# A minibinder against a mycobacterial YceI-like protein

The starting design is a helical minibinder of 63 residues, modelled against a lipid/polyisoprenoid-binding YceI-like domain-containing protein from Mycobacteriaceae. All structures and binding effects described here are computed, not measured.

Target sequence: MASLSEFFSDPASAGTWTVLTDQSALTATSKSLWGVMPVKVRFTEFSGEGQVAAPQTVSGRLDIKTASLRTGIGKRDEHLRSADFFEAERFPDISVVVSGADAVDVDTVVLRAQVTVKGTTKPMELKTKVTPVGDGGMRLATKATINRQNFGVDGNMMGMITDNVTISGDLVFRRTG

Starting design: LLDRVRAMSPADKEKFKRWFLADFLGLDADEPVDYAAVAAMDASPDNEGGVSYVEILNILYNQ

Computed backbone of the complex, before any changes:
């Protein structure tokens, strides 16, 4: 596929596309120690699907298990799951609901999404690079900066943890229907 | 960084020490510090910020 225009024009593209979780990654990176040390959070359990129809209709949903977060340090993971941060027992899912897409380059779309974290839903425009991969799959890569305070994920240790968080998605989708 | 740690009150230093050992370094805050292990962490590629964890702990324990 040489362009998104070709992708959306191809009848074979229409249908249901499902995320291949084991080939995908979802991360959030913040900084600690007053901005000196990056801390990367990886979410290991998520699922999603989208619908594609001509000429450029895109909708979909990605559901992320909050408790699947991992940072490499067990005590830190416990604190991130607590009420000061994600409150995973009360809010077991983070969601991204896509209602539309606007192609802005040969390989780039802006996804119009509603993102829910810790019970708070915010609209986001997700600039996403779309790259074909083997066996008819598509790789979607996006990166954005958010302020965690806007979602009530406001825990801190003596002011050491920054509010701005870089979220990153690298998702492989394959048509399943 | 080190000057901020030095300036903490004794109560704040104790709180930071427990967090730093457990949440940041992944150690047991109720056990004696293995300084050889911490020095290895200082030298690790995973120390992306180049922070001396040994120096931080020296400040926290020397109050």
């Amino acid at each position: 596929m040489a362009s998104l225009s070709e992708f959306f024009s191809d009848p074979a593209s229409a249908g249901t596309w499902t995320v291949l979780t084991d080939q995908s990654a979802l991360t959030a990176t913040s900084k600690s120690l007053w901005g000196v040390m990056p801390v990367k959070v990886r979410f290991t359990e998520f699922s999603g699907e989208g619908q594609v129809a001509a000429p450029q209709t895109v909708s979909g949903r990605l559901d992320i298990k909050t408790a699947s977060l991992r940072t490499g340090i067990g005590k830190r993971d416990e604190h991130l799951r607590s009420a000061d941060f994600f409150e995973a027992e009360r809010f077991p899912d983070i969601s991204v609901v896509v209602s539309g897409a606007d192609a802005v380059d040969v390989d780039t779309v802006v996804l119009r999404a509603q993102v829910t974290v810790k019970g708070t839903t915010k609209p986001m425009e997700l600039k996403t690079k779309v790259t074909p991969v083997g066996d008819g799959g598509m790789r979607l890569a996006t990166k954005a900066t958010i302020n965690r305070q806007n979602f009530g994920v406001d825990g801190n240790m003596m002011g050491m943890i920054t509010d701005n968080v870089t979220i990153s998605g690298d998702l492989v989708f394959r048509r399943t229907g | 960084l080190l000057d901020r740690v030095r300036a903490m009150s004794p109560a704040d230093k104790e709180k930071f020490k427990r967090w730093f050992l457990a949440d940041f370094l992944g150690l047991d805050a109720d056990e004696p510090v293995d300084y050889a292990a911490v020095a290895a962490m200082d030298a690790s590629p995973d120390n992306e910020g180049g922070v001396s964890y040994v120096e931080i702990l020296n400040i926290l324990y020397n109050q």

Helix 2 of the binder supplies much of the interface. Its D12, K15, F16 and W19 lie against a hydrophobic surface formed by target loop residues L33, M157, M158 and M160. Further along, binder D23 meets K75 and H79 on a target helix, hydrogen bonding to the histidine, while binder F24 rests on target L33 and M37.

Near the binder's N terminus, L1, R4 and M8 gather around target W34. A later binder loop places E48 and V51 against the target strand that carries V36, M37 and P38. Each variant is built on, and compared with, the working design, meaning the best design up to that point.

## Around the target's hydrophobic loops

The variant with R4->W in helix 1 and the loop mutations D46->F and G49->F is predicted to be a far weaker binder than the starting design. Binder R4 originally lies against target W34, while D46 and G49 only graze the strand around target M37. With three large aromatics added, the binder cannot be placed reliably. Crowding or the loss of glycine's flexibility could be responsible, but no single mutation can be blamed.

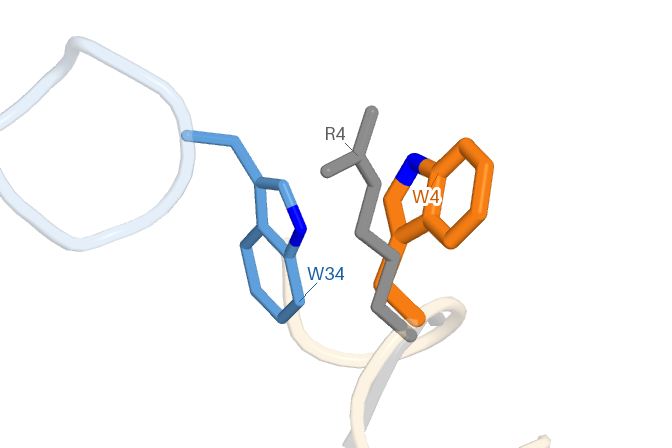
Binder R4->W beside target W34, with the old side chain in gray, the new one in orange and the target in blue. Throughout, dashed lines are the polar contacts of just the one model drawn; the discussion ignores those that don't recur across predictions.

The R4->A, K15->R and N47->S variant is expected to bind the target worse. In the working design, binder R4 contacts target W34, K15 lies along target M157 and M158, and loop residue N47 brushes target M37. Alanine lacks the long side chain that can cover an indole ring, which may matter, but there is no dependable model of this complex to confirm it.

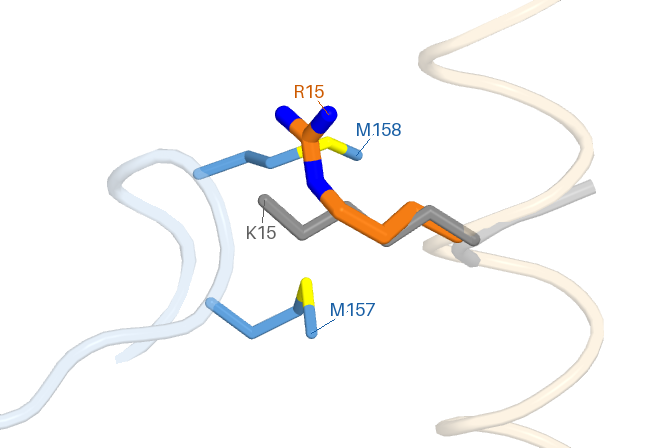
Binder K15->R with target M157 and M158.

## The end of helix 2 and the adjoining loop

Should the binder carry G26->D, its predicted affinity for the target rises sharply. Glycine in this loop hardly reaches target I73. Aspartate settles against target I73 and K75 and hydrogen bonds to the K75 backbone. Backbone NH groups near the start of a helix often lack partners, so a short, negatively charged acceptor plausibly suits the site.

Elsewhere, binder D23 gains a backbone hydrogen bond with target R76, V51 reaches target L33, and Y53 reaches target M37. This variant becomes the working design.

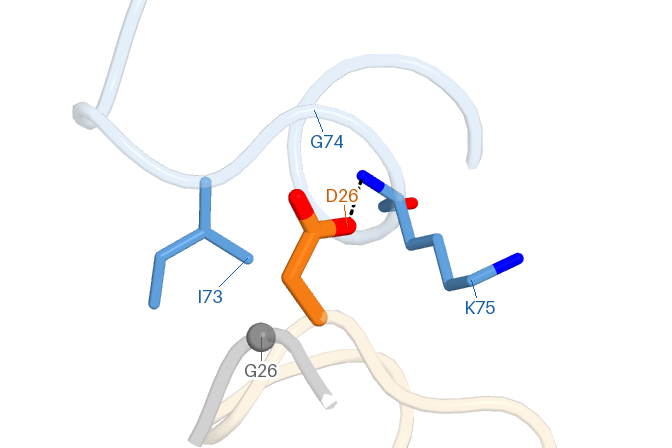
Binder G26->D with target I73, G74 and K75.

The F24->V and Y53->V variant is no different from the working design in predicted binding. In helix 2, binder V24 keeps target M37 but gives up the phenylalanine's contacts with target S32 and L33. In helix 4, V53 loses the tyrosine's contact with target M37. Other contacts also lapse, including the backbone hydrogen bond with target R76. These losses do not explain the unchanged outcome, and neither mutation is kept.

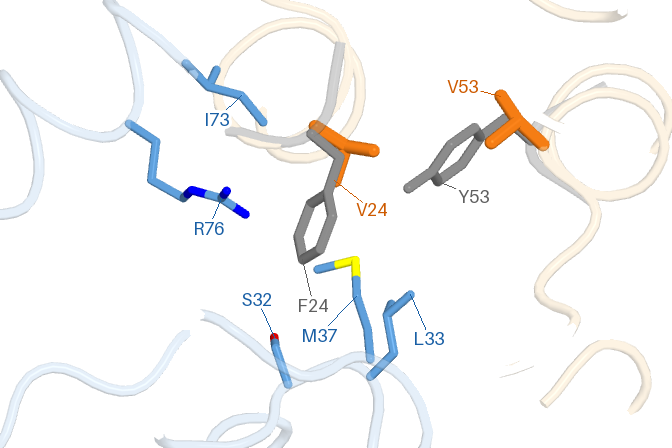
Binder F24->V and Y53->V with target S32, L33, M37, I73 and R76.

The D26->F and L27->W variant is computed to bind the target far worse. Binder D26 had been bonded to the backbone of target K75, which its loop neighbor L27 only skims. The model finds no convincing placement for the variant. Phenylalanine cannot make the aspartate's side-chain hydrogen bond, a likely cost, although the bulky tryptophan may contribute too.

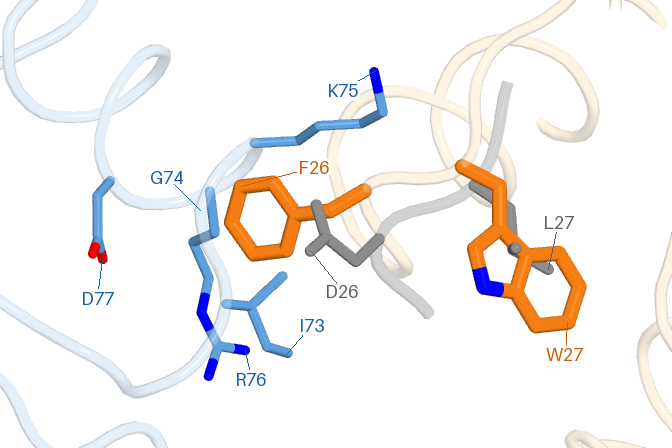
Binder D26->F and L27->W, laid onto the earlier design's pose, with target residues I73 through D77.

With L27->I alone, the binder's modelled affinity holds steady. Isoleucine, like leucine, makes only glancing contact with target K75, so this exchange of similar hydrophobic side chains changes little at the interface. The working design keeps L27.

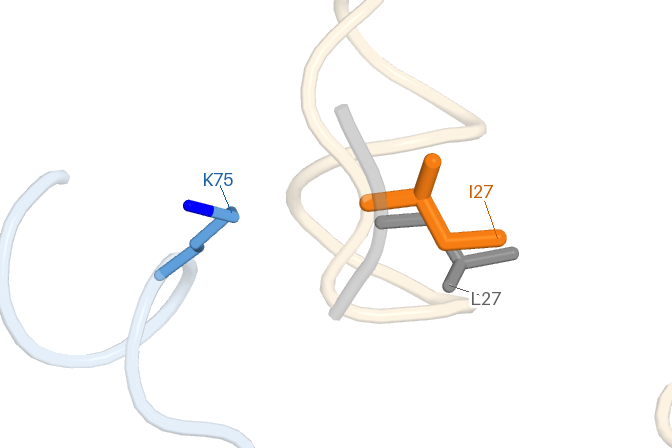
Binder L27->I next to target K75.

## Contacts with the target helix and flanking surfaces

The M8->K, D23->Y and N47->E variant is predicted to be a much weaker binder than the working design. Binder Y23 still lies against target R76 and H79 and retains the backbone hydrogen bond, but the hydrogen bond to H79 is gone. K8 keeps the methionine's contacts with target W34 and M158, while E47 stays at the margin of target M37. Binder V5 gains target W34, and V51 loses target L33. The missing histidine bond and a new charge on a hydrophobic patch are both plausible costs, and this variant cannot separate them.

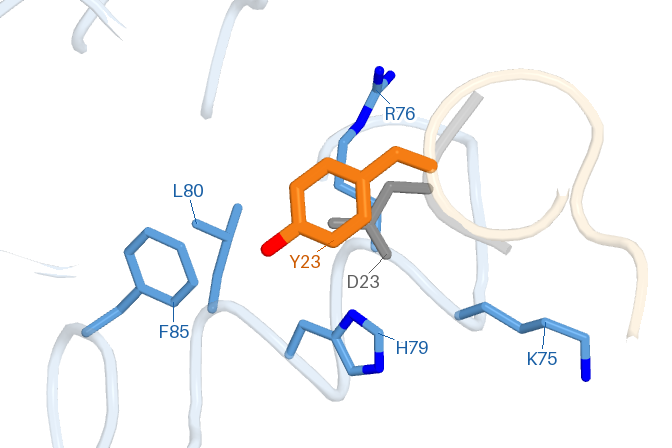
Binder D23->Y with target K75, R76, H79, L80 and F85.

The D23->Q, D26->S and L27->A variant is expected to bind far worse. Binder Q23 preserves the hydrogen bonds with target R76 and H79, though it packs less against the histidine, and A27 is as peripheral as leucine was. The clearest change is at S26, which loses the bond to the target K75 backbone and only brushes I73 through K75. This suggests that being small and polar is not enough at position 26, although the other mutations may share the cost.

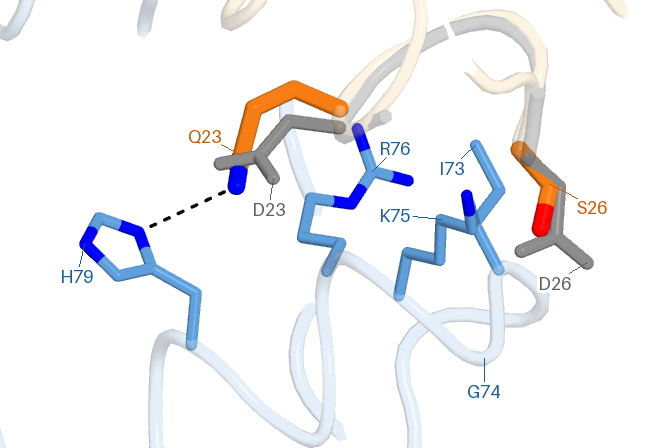
Binder D23->Q and D26->S with target I73, G74, K75, R76 and H79.

Should the binder carry D23->E, its computed affinity stays about level. Glutamate reproduces the aspartate's packing and hydrogen bonds with target R76 and H79, so the site appears to have room for an extra methylene. Binder V5 picks up target W34 as E48 lets go of target P38. The mutation is not carried forward.

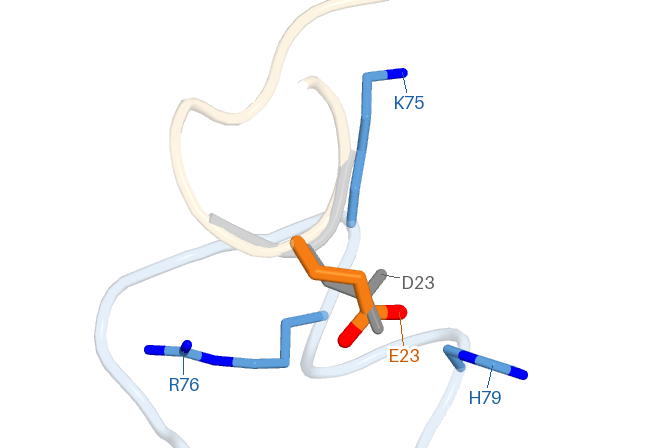
Binder D23->E with target K75, R76 and H79.

The M8->Q and A22->G variant is modelled as a weaker binder than the working design. Binder M8 sits against target W34 and M158, whereas the more polar glutamine scarcely reaches either. In helix 2, A22 rests on target K75, and glycine gives up most of that contact. Both mutations remove nonpolar packing, and glycine also tends to destabilize helices, so either could account for the decline.

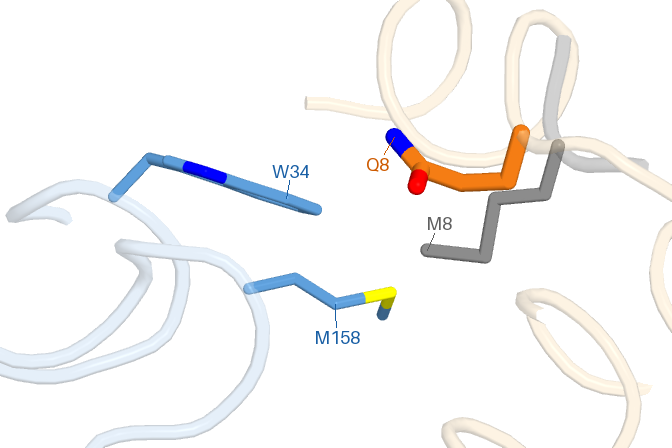
Binder M8->Q with target W34 and M158.

The K15->M, D26->L and E48->Y variant is predicted to bind the target far worse. In the working design, binder K15 lightly touches target M157, E48 leans on target P38, and D26 bonds to the target K75 backbone. No reliable bound arrangement emerges for the variant. Leucine resembles aspartate in shape but has no side-chain acceptor, which makes position 26 a reasonable suspect among the three.

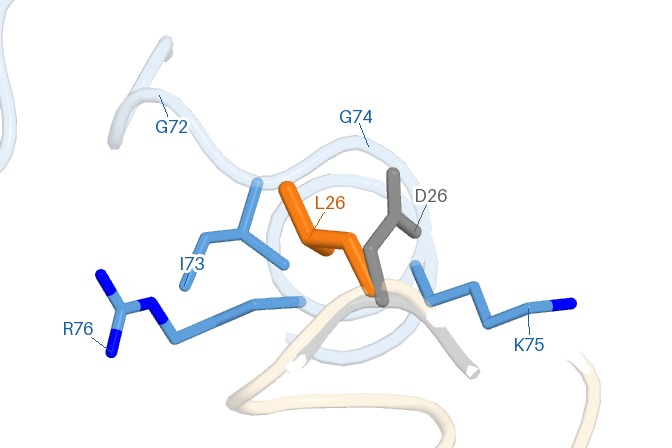
Binder D26->L, overlaid on the earlier design's pose, with target residues G72 through R76.

If the binder carries the loop mutations D26->F and G49->V, its expected affinity falls steeply. Its position on the target becomes uncertain, so new contacts cannot be read. Phenylalanine again removes the group that bonds to target K75. Valine may also strain the loop where binder G49 passes close to target V36, M37 and P38.

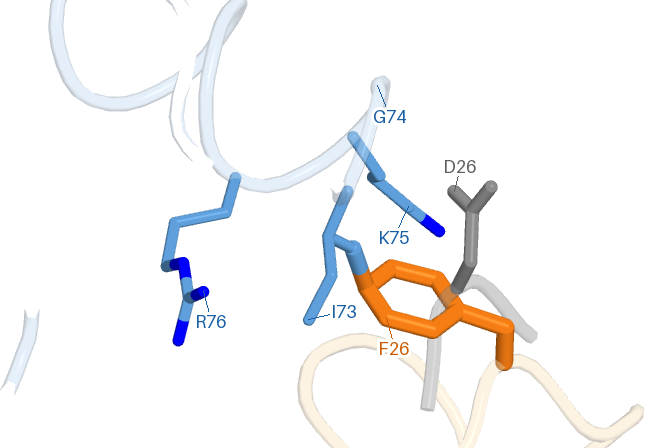
Binder D26->F with target I73, G74, K75 and R76.

## The central face of helix 2

The W19->Y and D23->W variant is predicted to be a stronger binder than the working design. Binder W23 keeps the backbone hydrogen bond with target R76 and a hydrogen bond to H79, and it extends to target L80, F85, M157 and I161. One helical turn away, the smaller Y19 keeps target M157 and trades L33 and M160 for H79. Binder K15 also picks up target M158, while Y53 loses target M37.

Tryptophan offers a broad nonpolar ring together with a hydrogen bond donor, which may suit a hydrophobic patch bordered by histidine. Shrinking residue 19 might make room for it, but neither mutation is tested alone. Both enter the working design.

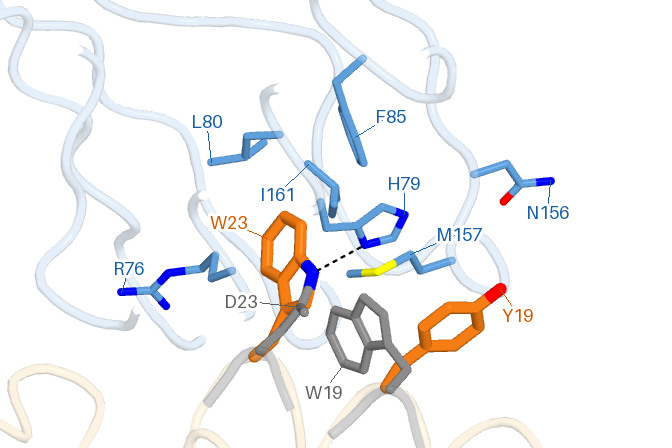
Binder D23->W and W19->Y with target R76, H79, L80, F85, M157 and I161.

## The rim of the interface

The D12->E variant is computed to bind the target about equally well. Either acid at this helix 2 position lies against target M158, and the added length finds no new partner. The working design is unchanged.

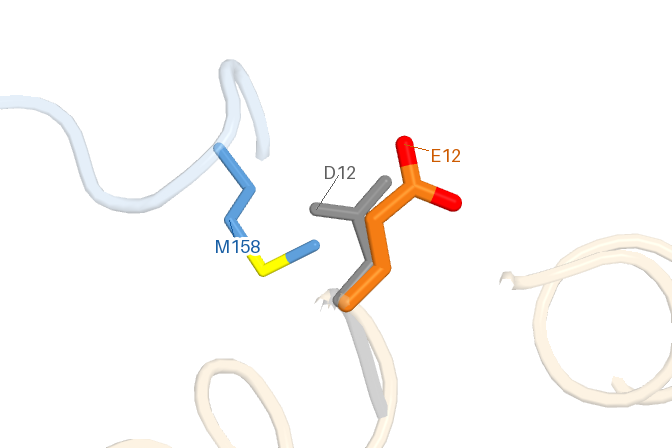
Binder D12->E beside target M158.

Should the binder carry E48->D, its predicted affinity holds steady. The shorter loop side chain no longer stays in contact with target P38. Binder Y53 regains target M37, and V51 loses target L33. The proline contact appears dispensable, but dropping it brings no advantage, so E48 stays.

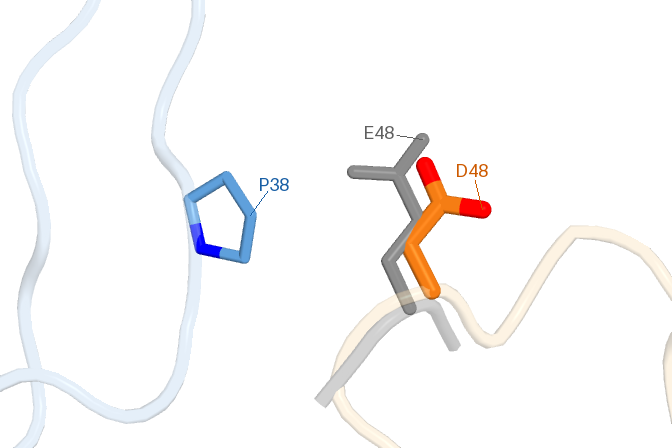
Binder E48->D with target P38.

The R4->D, M8->Q and D28->S variant is expected to be a weaker binder than the working design. Binder D4 still contacts target W34, but Q8 again withdraws from target W34 and M158, and K15 loses M158 as well. In the loop after helix 2, D28 forms a salt bridge with target K75 that neutral serine cannot replace. Reduced hydrophobic packing and the lost charge pair may both contribute.

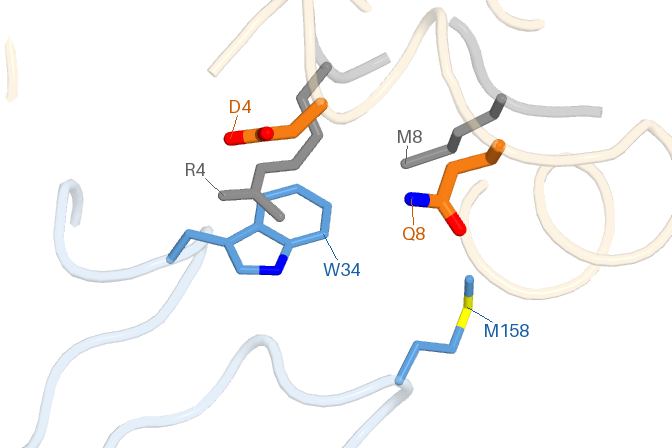
Binder M8->Q and R4->D with target W34 and M158.

## Around target K75 and H79

The Y19->R and D26->I variant is modelled to bind far worse. Binder Y19 had packed against target H79 and M157, and D26 against target I73 and K75, but the variant has no trustworthy docked structure. Isoleucine cannot supply the aspartate's hydrogen bond, in keeping with the other replacements of D26. Bringing an arginine toward the target's methionine-rich loop may be a further penalty.

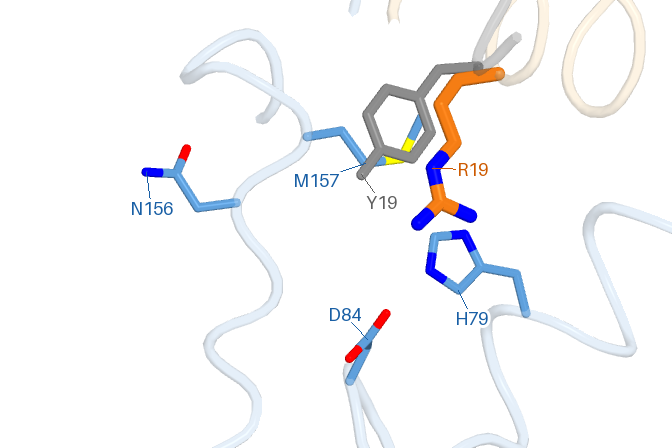
Binder Y19->R with target H79, D84, N156 and M157.

Should the binder carry D12->E, A22->R and D42->E, its predicted affinity rises. In helix 2, R22 spans target K75 and H79, where alanine reached only K75. E12 keeps the contact with target M158, and position 42 in helix 3 has no lasting target contact before or after. Binder F20, D28 and Y53 gain packing against target L33, K75 and M37, respectively.

Because D12->E alone makes little difference, the arginine's longer reach is the most direct explanation, though an indirect effect of E42 cannot be excluded. All three mutations are carried forward.

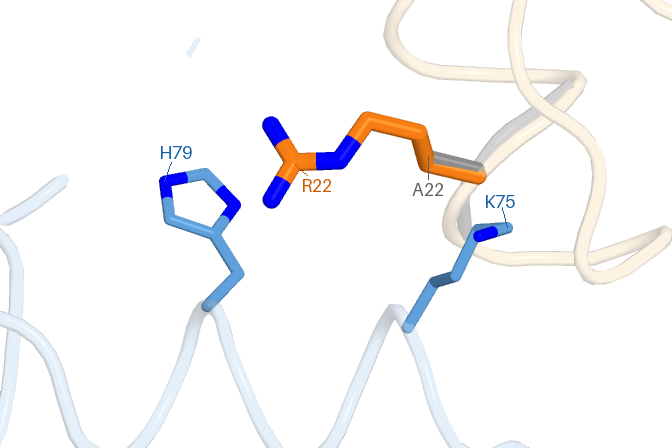
Binder A22->R with target K75 and H79.

## The assembled interface

The best design overall carries D12->E, W19->Y, A22->R, D23->W, G26->D and D42->E. It is predicted to bind far better than the starting design, and its interface is modelled with confidence. In this complex, binder Y19 hydrogen bonds to target S32 and lies against M157 and M160, while binder W23 contacts target V39, R76, L80, F85 and I161.

Final design: LLDRVRAMSPAEKEKFKRYFLRWFLDLDADEPVDYAAVAAMEASPDNEGGVSYVEILNILYNQ

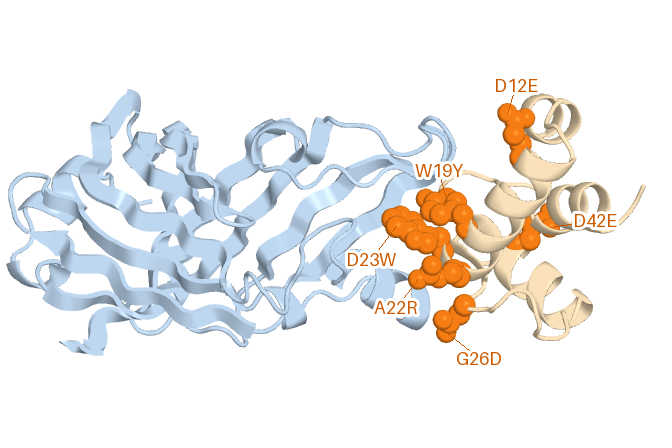
The whole final complex, with the target in pale blue, the binder in pale orange and the side chains that differ from the start as orange spheres.

## What this target wants from a binder

The predictions most clearly favor aspartate at binder position 26, bonded to the backbone of target K75. It gives a large predicted gain on its own. Every variant that replaces it, with phenylalanine, leucine, isoleucine or serine, fares far worse, though each also carries other mutations.

On helix 2, the models favor W23 paired with Y19, covering the hydrophobic patch around target L80, F85 and I161 while keeping a hydrogen bond to target H79. They also favor the combination that includes R22, whose long side chain lies across target K75 and H79. Methionine at position 8, against target W34 and M158, and an acid at position 28, paired with target K75, look worth keeping, although that evidence comes from combined mutations. Binder F16 contacts both hydrophobic target loops but is untested.

Conservative changes at binder positions 12, 27 and 48 make little predicted difference, as does valine at 24 and 53 together. Beyond losing D26, the predictions caution against polar residues at position 8, glycine at 22 and bulky hydrophobic additions to the loop at 46 to 49, each seen only alongside other mutations.